The target is A-type ATP synthase subunit F: MRVALVADFDTAIGFKLAGLKEVYAVTDGRQAEEVINKLTKNAEIGIIIITESLANQIRQYIKEKLYERLIPIIVEIPDKKWAPTAMEFIKDIVKRTIGIELLIG

The starting antibody Fv, with its heavy chain (HC) and light chain (LC) each numbered sequentially, is: VH: QVQLQQPGAELVQPGTSVRLSCKASGYTFTNHALHWVKQRPGQGLEWIGEIVPRDDDTNYNEKFKTKATLTVDKSSSTAYMQLSSLTSEDSAVYYCTRMTTLFDDPDYWGQGTLVTVSA VL: DIQMTQSPASLSASVGETVTITCRASGNVGQFVAWYQQKQGKSPQLLVYNANNLADGVPSRFSGSESGTQYSLKINSLQPEDFGSYYCQHDFDNIYTFGSGTKLELK

Modelled complex:
């Protein structure tokens, strides 16, 4: 199972530097929907992490297209500046939310 | 290990239909969308459409919407494309492919089937 | 639908030269652009995804870039194995559109 991140440029760079392989920088909700549409065609992607502001822009899309799916699971994270060491915090949030240990590497 | 196997050639008559096959192996067939791409001799690539085998969801290039029909047989891990009402314009190589333009994964392409439409 | 206008249609160059191939999108496709290489008699292969990311195993002499709606593939110090055809592609809005192609030939 693979994990993907959809976020603003600064958040995306932070997670890419922290070692997350599937990182997608977008500028708005329309681009976020485009990435998510493509991600859902690949069942190896089990978790999509998205920033709260992007999730809010596409709330109806998430509700209509994603919430009834078994995969992928959508995990929302705060909009904030992420340091390279913040990945351990995100691993903990993902683990507590869905019970899956997130691996980097 | 991932392979997309296509027959090498099909010789067909104008006005008929043909069904091209693409046998997938080396991965879980239902995990990835498959695309079909046309290339006329000495010409460029044209996207025909895609199918998601998990739910049979299809998405076509409008140019090919009445020409091509995409299906899958999950039990045999095989994708099919039917081309109808064949004309000389349909003479081309047809690739099936697992394109990965968003992901940091290798793309995989069949070797293509040469369709020749002749009387 | 958004078109990809690719230029040049053909290009002659010598081993060791640097070449640039361009595509212009007729609308905003963001970073949803890929580049493919196709050697004669072979299937296409992905070179660049998301406008500027190299696919695994692609030599670092290849690079992709974007400026507005113009996308470029640059090949530094051409090698004998680099001759063949190149295609840009966008996949924005669930439509997959290829450019017309560039044939790169040995001078």

All structures and binding effects here are computed estimates that await experimental testing.

The first variant combines HC D55Q with LC Q31I, and predicted affinity falls sharply. Neither original residue, in CDR-H2 and CDR-L1 respectively, holds a steady contact with the target. The variant cannot be placed reliably on the target, so contacts do not explain the loss, and the starting design is kept.

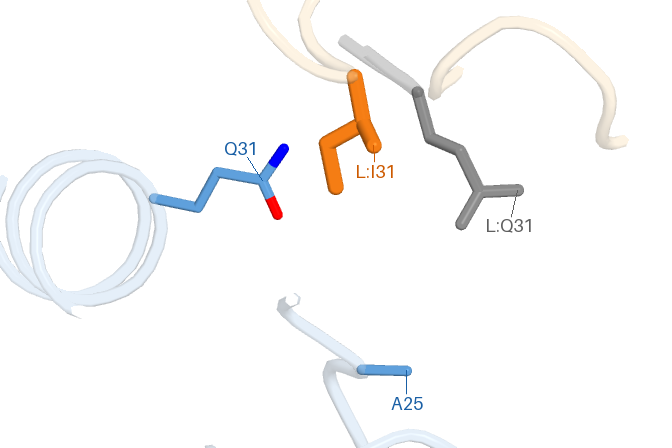
LC Q31I near target A25 and Q31, with the old side chain in gray, the new one in orange and target residues in blue. Only one of the repeated predictions is pictured each time, with dashes for its possible hydrogen bonds; the text goes by what most predictions agree on, which may be fewer bonds.

Pairing HC D55Q with HC F103E is expected to enhance affinity. In CDR-H3, F103 rests against target L39, N42 and I45, whereas the glutamate only brushes target R2, E22 and Y24. HC Q55 just reaches target R69, and HC R54 leaves that arginine's vicinity, giving up a hydrogen bond to the target T40 backbone. Relief of charge repulsion may contribute, although neither mutation can be credited alone. Both are carried forward.

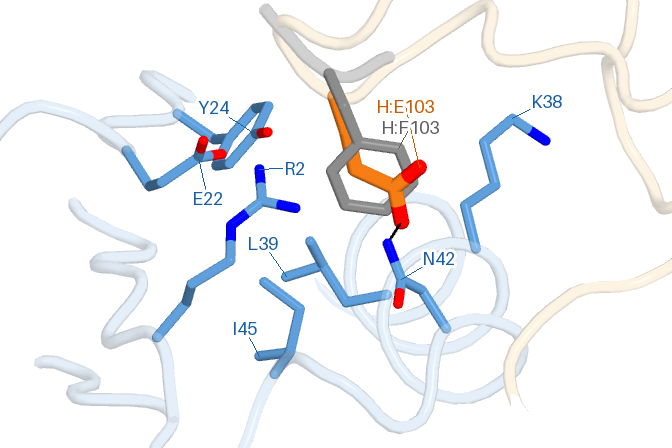
HC F103E among target R2, E22, Y24, L39, N42 and I45.

With HC H32Y/L102S and LC N28E/F92R, the next variant scores below the best design so far. HC Y32 loses the histidine's hydrogen bond to target E44, and HC S102 trades packing against target Y24 and K38 for hydrogen bonds to R2 and E22. LC R92 gives up contact with target E34 and brings a positive charge near target R30, while LC position 28 stays unengaged. Lost packing and added repulsion are both plausible costs.

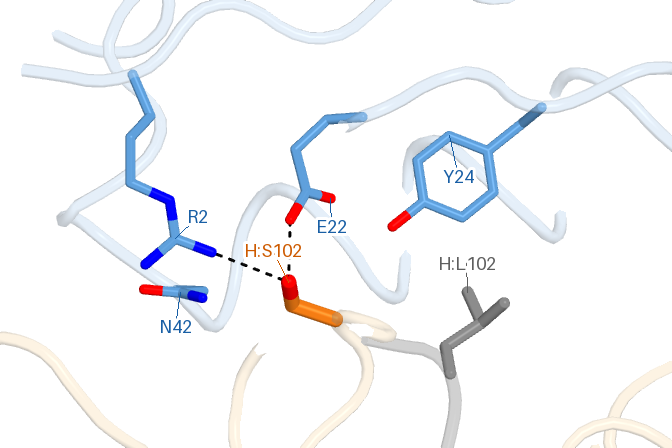
HC L102S near target R2, E22, Y24 and N42, with the earlier binder laid onto the new pose.

HC E103D with LC Q31I is expected to give a weaker binder. The shorter acid still grazes target E22 and Y24 but no longer reaches R2. In the best design so far, LC Q31 hydrogen-bonds to the backbone of target A25, which an isoleucine side chain cannot do. Either loss could account for the result.

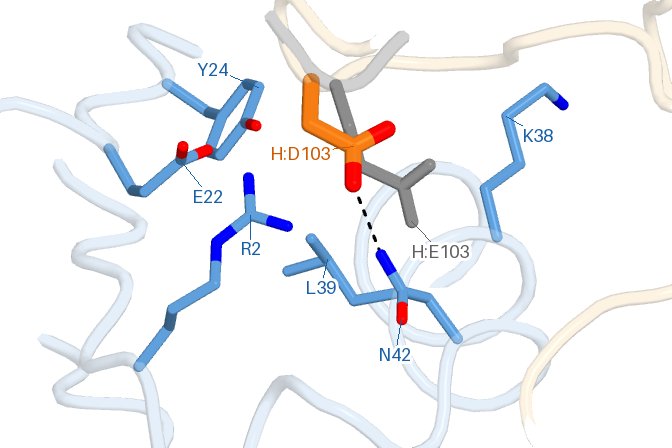
HC E103D beside target R2, E22 and Y24.

For LC Q31I/D93L, predicted affinity drops steeply. Before mutation, LC Q31 bonds to target A25, and LC D93 in CDR-L3 makes a backbone hydrogen bond to target E34 despite their like charges. Two polar side chains become hydrophobic, but without a dependable model of the complex their new contacts are unknown.

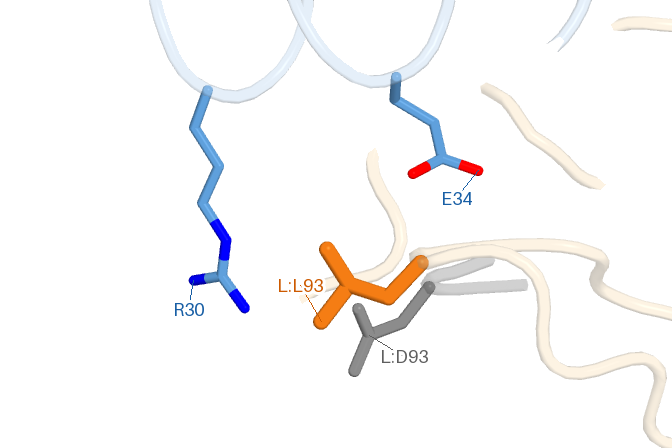
LC D93L near target R30 and E34.

The LC D93R/Y96S variant scores above the best design so far. Arginine keeps the backbone hydrogen bond to target E34 and removes an acid from its vicinity, while serine gives up the tyrosine's hydrogen bond to target K41. HC V52 now packs against that lysine, and HC L102 shifts from target Y24 and K38 toward I45. The gain may reflect better charge matching, this repacking, or both, and the two mutations are retained.

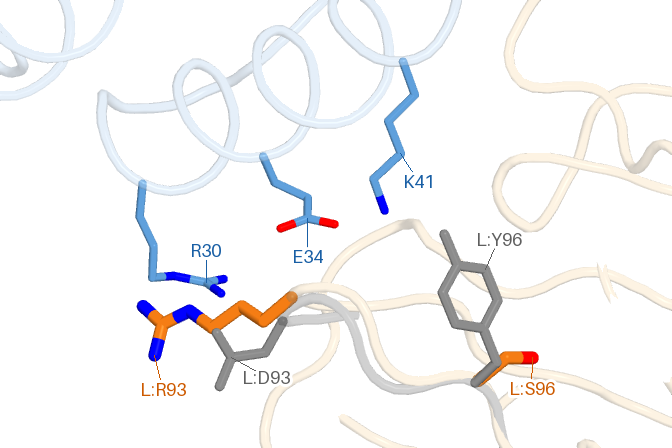
LC D93R/Y96S with target R30, E34 and K41.

Introducing HC E50L/T101Y/L102Y with LC R93K is expected to reduce affinity greatly. No reliable pose emerges, so any explanation rests on the earlier contacts. Leucine cannot reproduce the salt bridge from HC E50 to target K41, and two tyrosines may crowd the site where HC T101 meets target Y24 and K38 and HC L102 meets target R2, E22, N42 and I45. The LC mutation conserves charge.

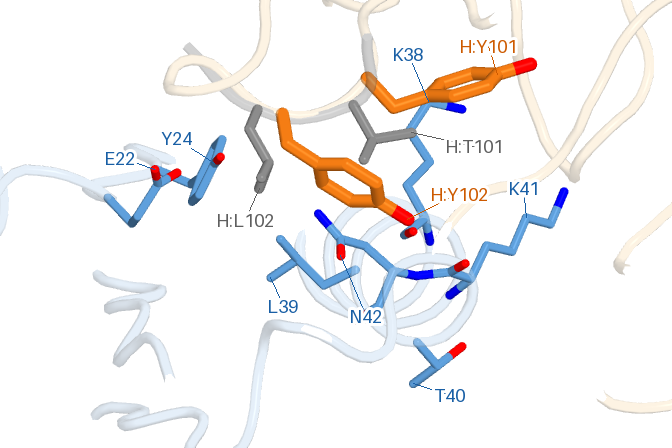
HC T101Y/L102Y, laid onto the earlier design's pose, near target E22, Y24, K38 and N42.

HC V52I/R54G/L102T with LC F92Y leaves predicted affinity about the same. HC I52 still lies against target K41, and LC Y92 against target E34, as befits conservative replacements. HC G54 loses contact with target A43, and the smaller HC T102 keeps only target E22 and I45. New hydrogen bonds from CDR-H3 to target N42 and E22 may compensate. These mutations are not adopted.

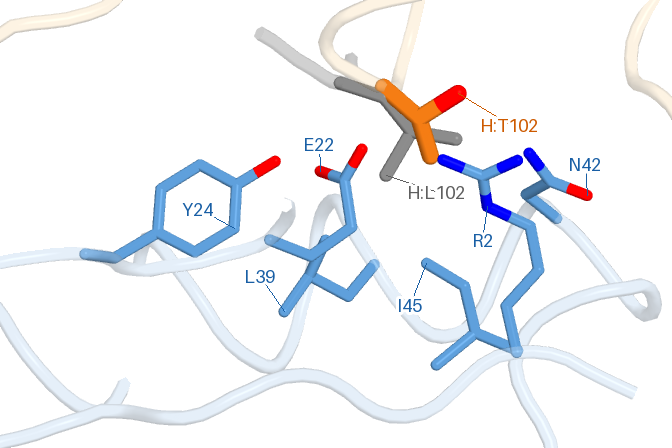
HC L102T among target R2, E22, N42 and I45.

A variant carrying HC Q55E and LC R93D scores level with the best design so far. HC Q55 hydrogen-bonds to target R69 and the T40 backbone, and glutamate replaces these bonds with a salt bridge to R69. LC D93 keeps its backbone bond to target E34 but restores the like-charge pairing. The effects may cancel or may each be small, and neither mutation is kept.

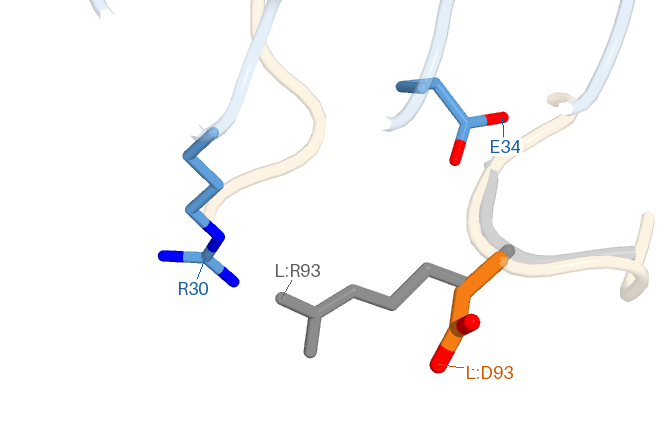
LC R93D beside target R30 and E34.

When the same positions are mutated as HC Q55D and LC R93G, predicted affinity falls. Aspartate makes no lasting target contact, and HC R54 again bonds to the target T40 backbone, close to the positive R69. LC G93 loses the backbone bond to target E34. Aspartate may be too short to reach what glutamine and glutamate can, while glycine may loosen CDR-L3.

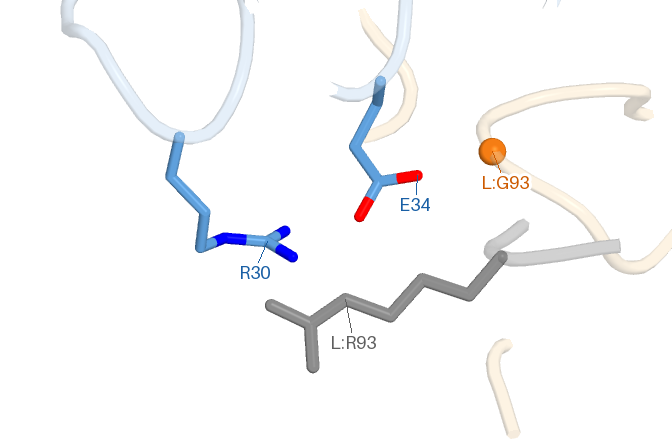
LC R93G with target R30 and E34.

HC N59H together with LC G30L/Q31I/F92L is expected to make a stronger binder. Two CDR-L1 positions that previously only skimmed the surface now pack against it, LC L30 on target Q31 and LC I31 on target Y24. LC L92 preserves the contact with target E34, and HC position 59 remains marginal to target K41. Added nonpolar packing is a likely contributor, although LC Q31I also appears in three earlier variants that score lower, so any benefit from it may depend on context. All four mutations are carried forward.

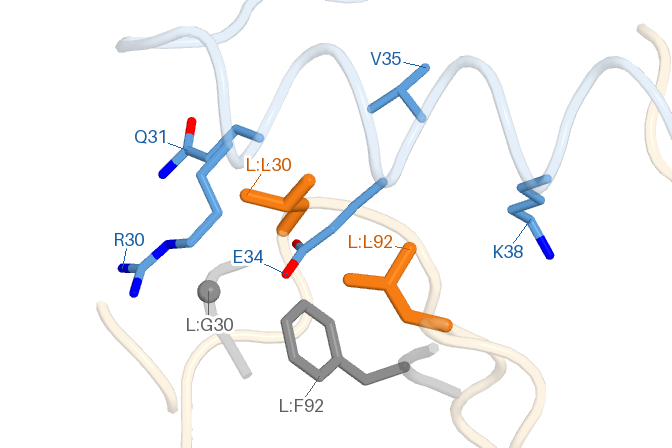
LC G30L/F92L near target R30, Q31, E34 and V35.

Predicted affinity declines with HC N31K/L102I and LC I31F/L92F. HC K31 adds a salt bridge to target E44, but neighbouring HC H32 loses its hydrogen bond and packing there. HC I102 no longer contacts target N42. Both LC phenylalanines keep their predecessors' partners, while LC R93 comes near the like-charged target R30. The new salt bridge apparently does not offset the other changes.

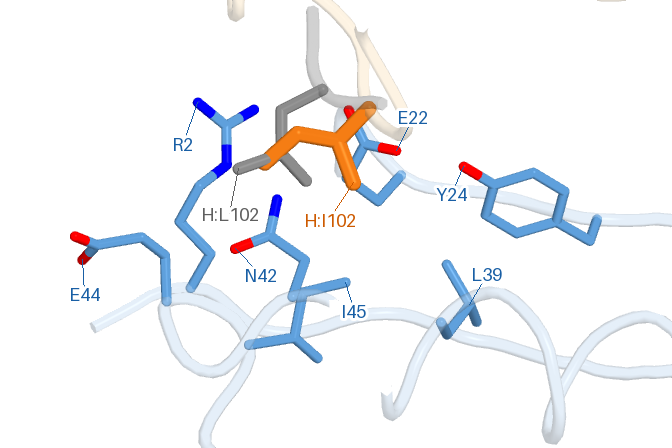
HC L102I among target R2, E22, N42 and I45.

The combination of HC V52D and LC L30T scores far below the best design so far. Valine packs against target K41, presumably along its aliphatic stem, whereas aspartate hardly touches it and forms no salt bridge despite the opposite charge. LC T30 contacts target E34 instead of Q31, and HC Q55 loses its hydrogen bonds to target T40. Replacing two hydrophobic contacts with polar groups probably weakens the fit.

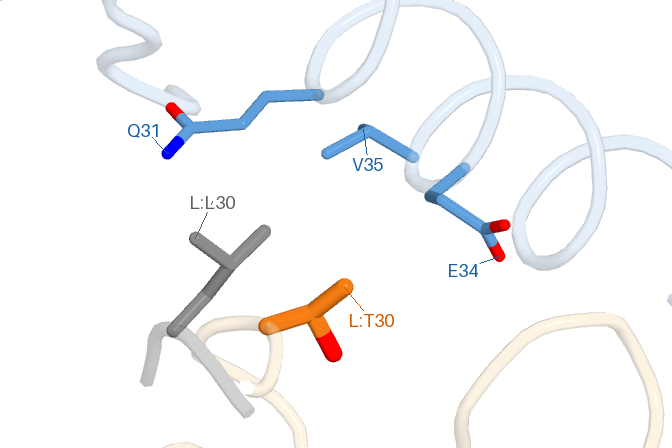
LC L30T beside target Q31, E34 and V35.

HC E50Q with LC N50R is expected to yield a much weaker binder. Glutamine still lies against target K41 but cannot form the salt bridge. In CDR-L2, the arginine bonds to the target V23 backbone and settles on Y24, while LC I31 loses its own contact with that ring. Both variants that remove the HC E50 charge fare very poorly, which suggests that it matters, although neither isolates it.

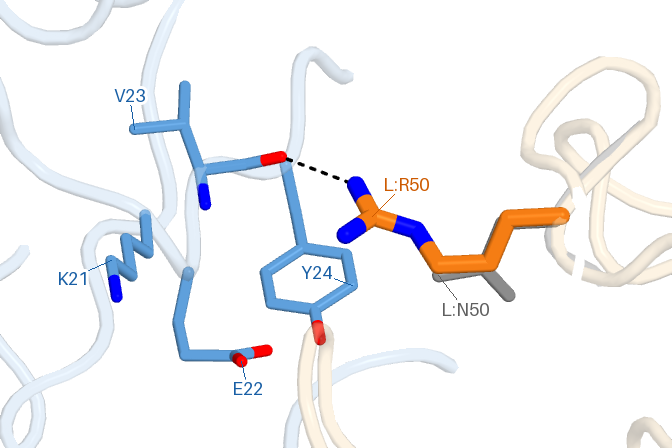
LC N50R near target K21, E22, V23 and Y24.

With HC N31Y/R54D, predicted affinity is essentially unchanged. The CDR-H1 tyrosine retains the bond to target A43, which runs between backbones and needs no particular side chain, and adds packing against target E44. HC D54 largely withdraws from target A43, and HC Q55 loses a hydrogen bond to target T40. Both mutated positions appear tolerant, but the variant is not adopted.

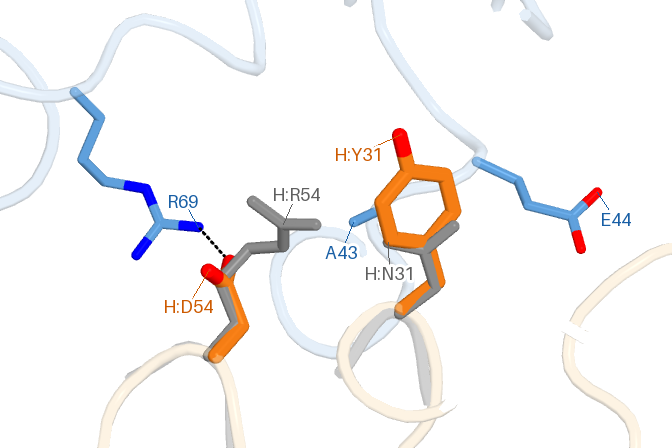
HC N31Y/R54D with target A43, E44 and R69.

The HC V52Y/D104Y pair is expected to reduce affinity severely. The modelled complex is too uncertain to assign new contacts. Tyrosine may be too bulky beside target K41, where valine and isoleucine both fit, and replacing HC D104 removes the acid that pairs with target K21.

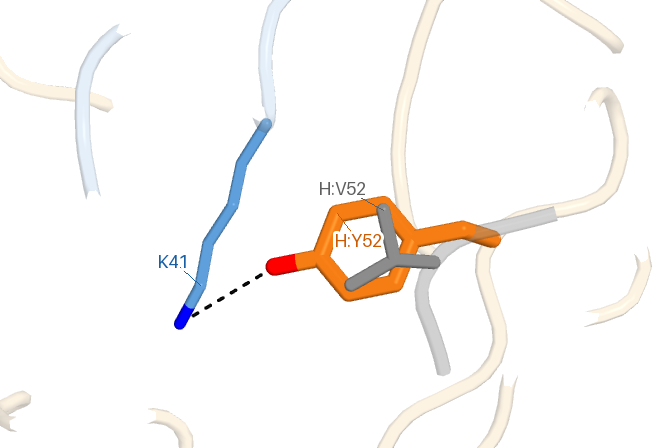
HC V52Y beside target K41.

Combining HC V52D with LC D91E lowers predicted affinity. The longer LC acid forms salt bridges with both target K38 and K41 but loses the backbone hydrogen bond to K38. HC D52 again fails to pack against target K41, and HC Q55 again loses its bonds to target T40. The recurrence points to the aspartate as a likely liability.

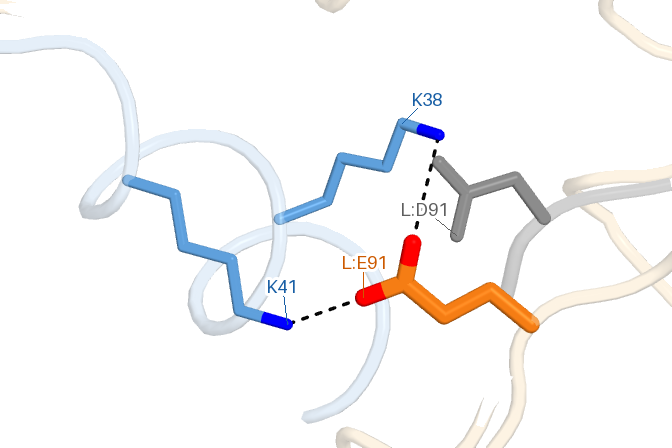
LC D91E with target K38 and K41.

The best design overall carries HC D55Q/N59H/F103E and LC G30L/Q31I/F92L/D93R/Y96S. Its interface is modelled with confidence, and its predicted affinity is far above that of the starting design. Its sequence is: VH: QVQLQQPGAELVQPGTSVRLSCKASGYTFTNHALHWVKQRPGQGLEWIGEIVPRQDDTHYNEKFKTKATLTVDKSSSTAYMQLSSLTSEDSAVYYCTRMTTLEDDPDYWGQGTLVTVSA VL: DIQMTQSPASLSASVGETVTITCRASGNVLIFVAWYQQKQGKSPQLLVYNANNLADGVPSRFSGSESGTQYSLKINSLQPEDFGSYYCQHDLRNISTFGSGTKLELK

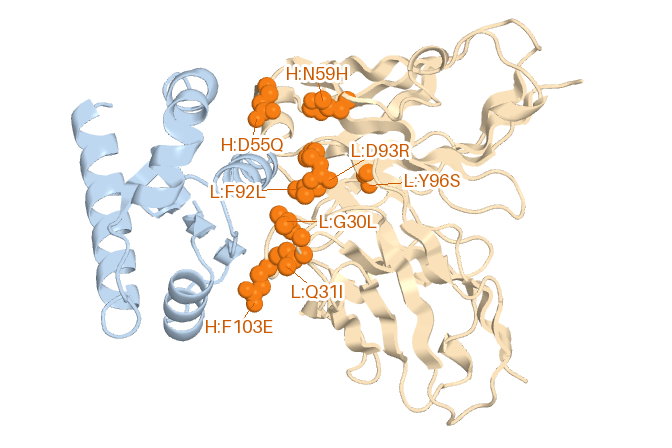
The final complex, with the target in pale blue, the binder in pale orange and side chains that differ from the start as orange spheres.

The predictions favor a binder that meets the target's lysines with acids and compact nonpolar groups. Target K41 is best served by glutamate at HC 50 and valine or isoleucine at HC 52, with a hydrogen bond from LC N94. LC D91 pairs with target K38, HC D104 with target K21, and HC E103, in the final model, with target K16. Around these pairs, the favored packing comes from leucine at HC 102 and hydrophobic residues at LC 30, 31, 32 and 92, the LC group covering target Y24, Q31, E34 and V35. HC 55 suits glutamine or glutamate, long enough to reach target R69, and HC H32 supplies a hydrogen bond to target E44. Arginine at LC 93 complements target E34, although aspartate is tolerated alongside HC Q55E.

The predictions disfavor neutralizing HC E50 or D104, placing aspartate or a large ring at HC 52, and putting glycine or leucine at LC 93. New polar contacts also tend not to help when established packing or hydrogen bonds are lost in exchange. Because every variant changes at least two positions, these preferences remain inferences from combinations.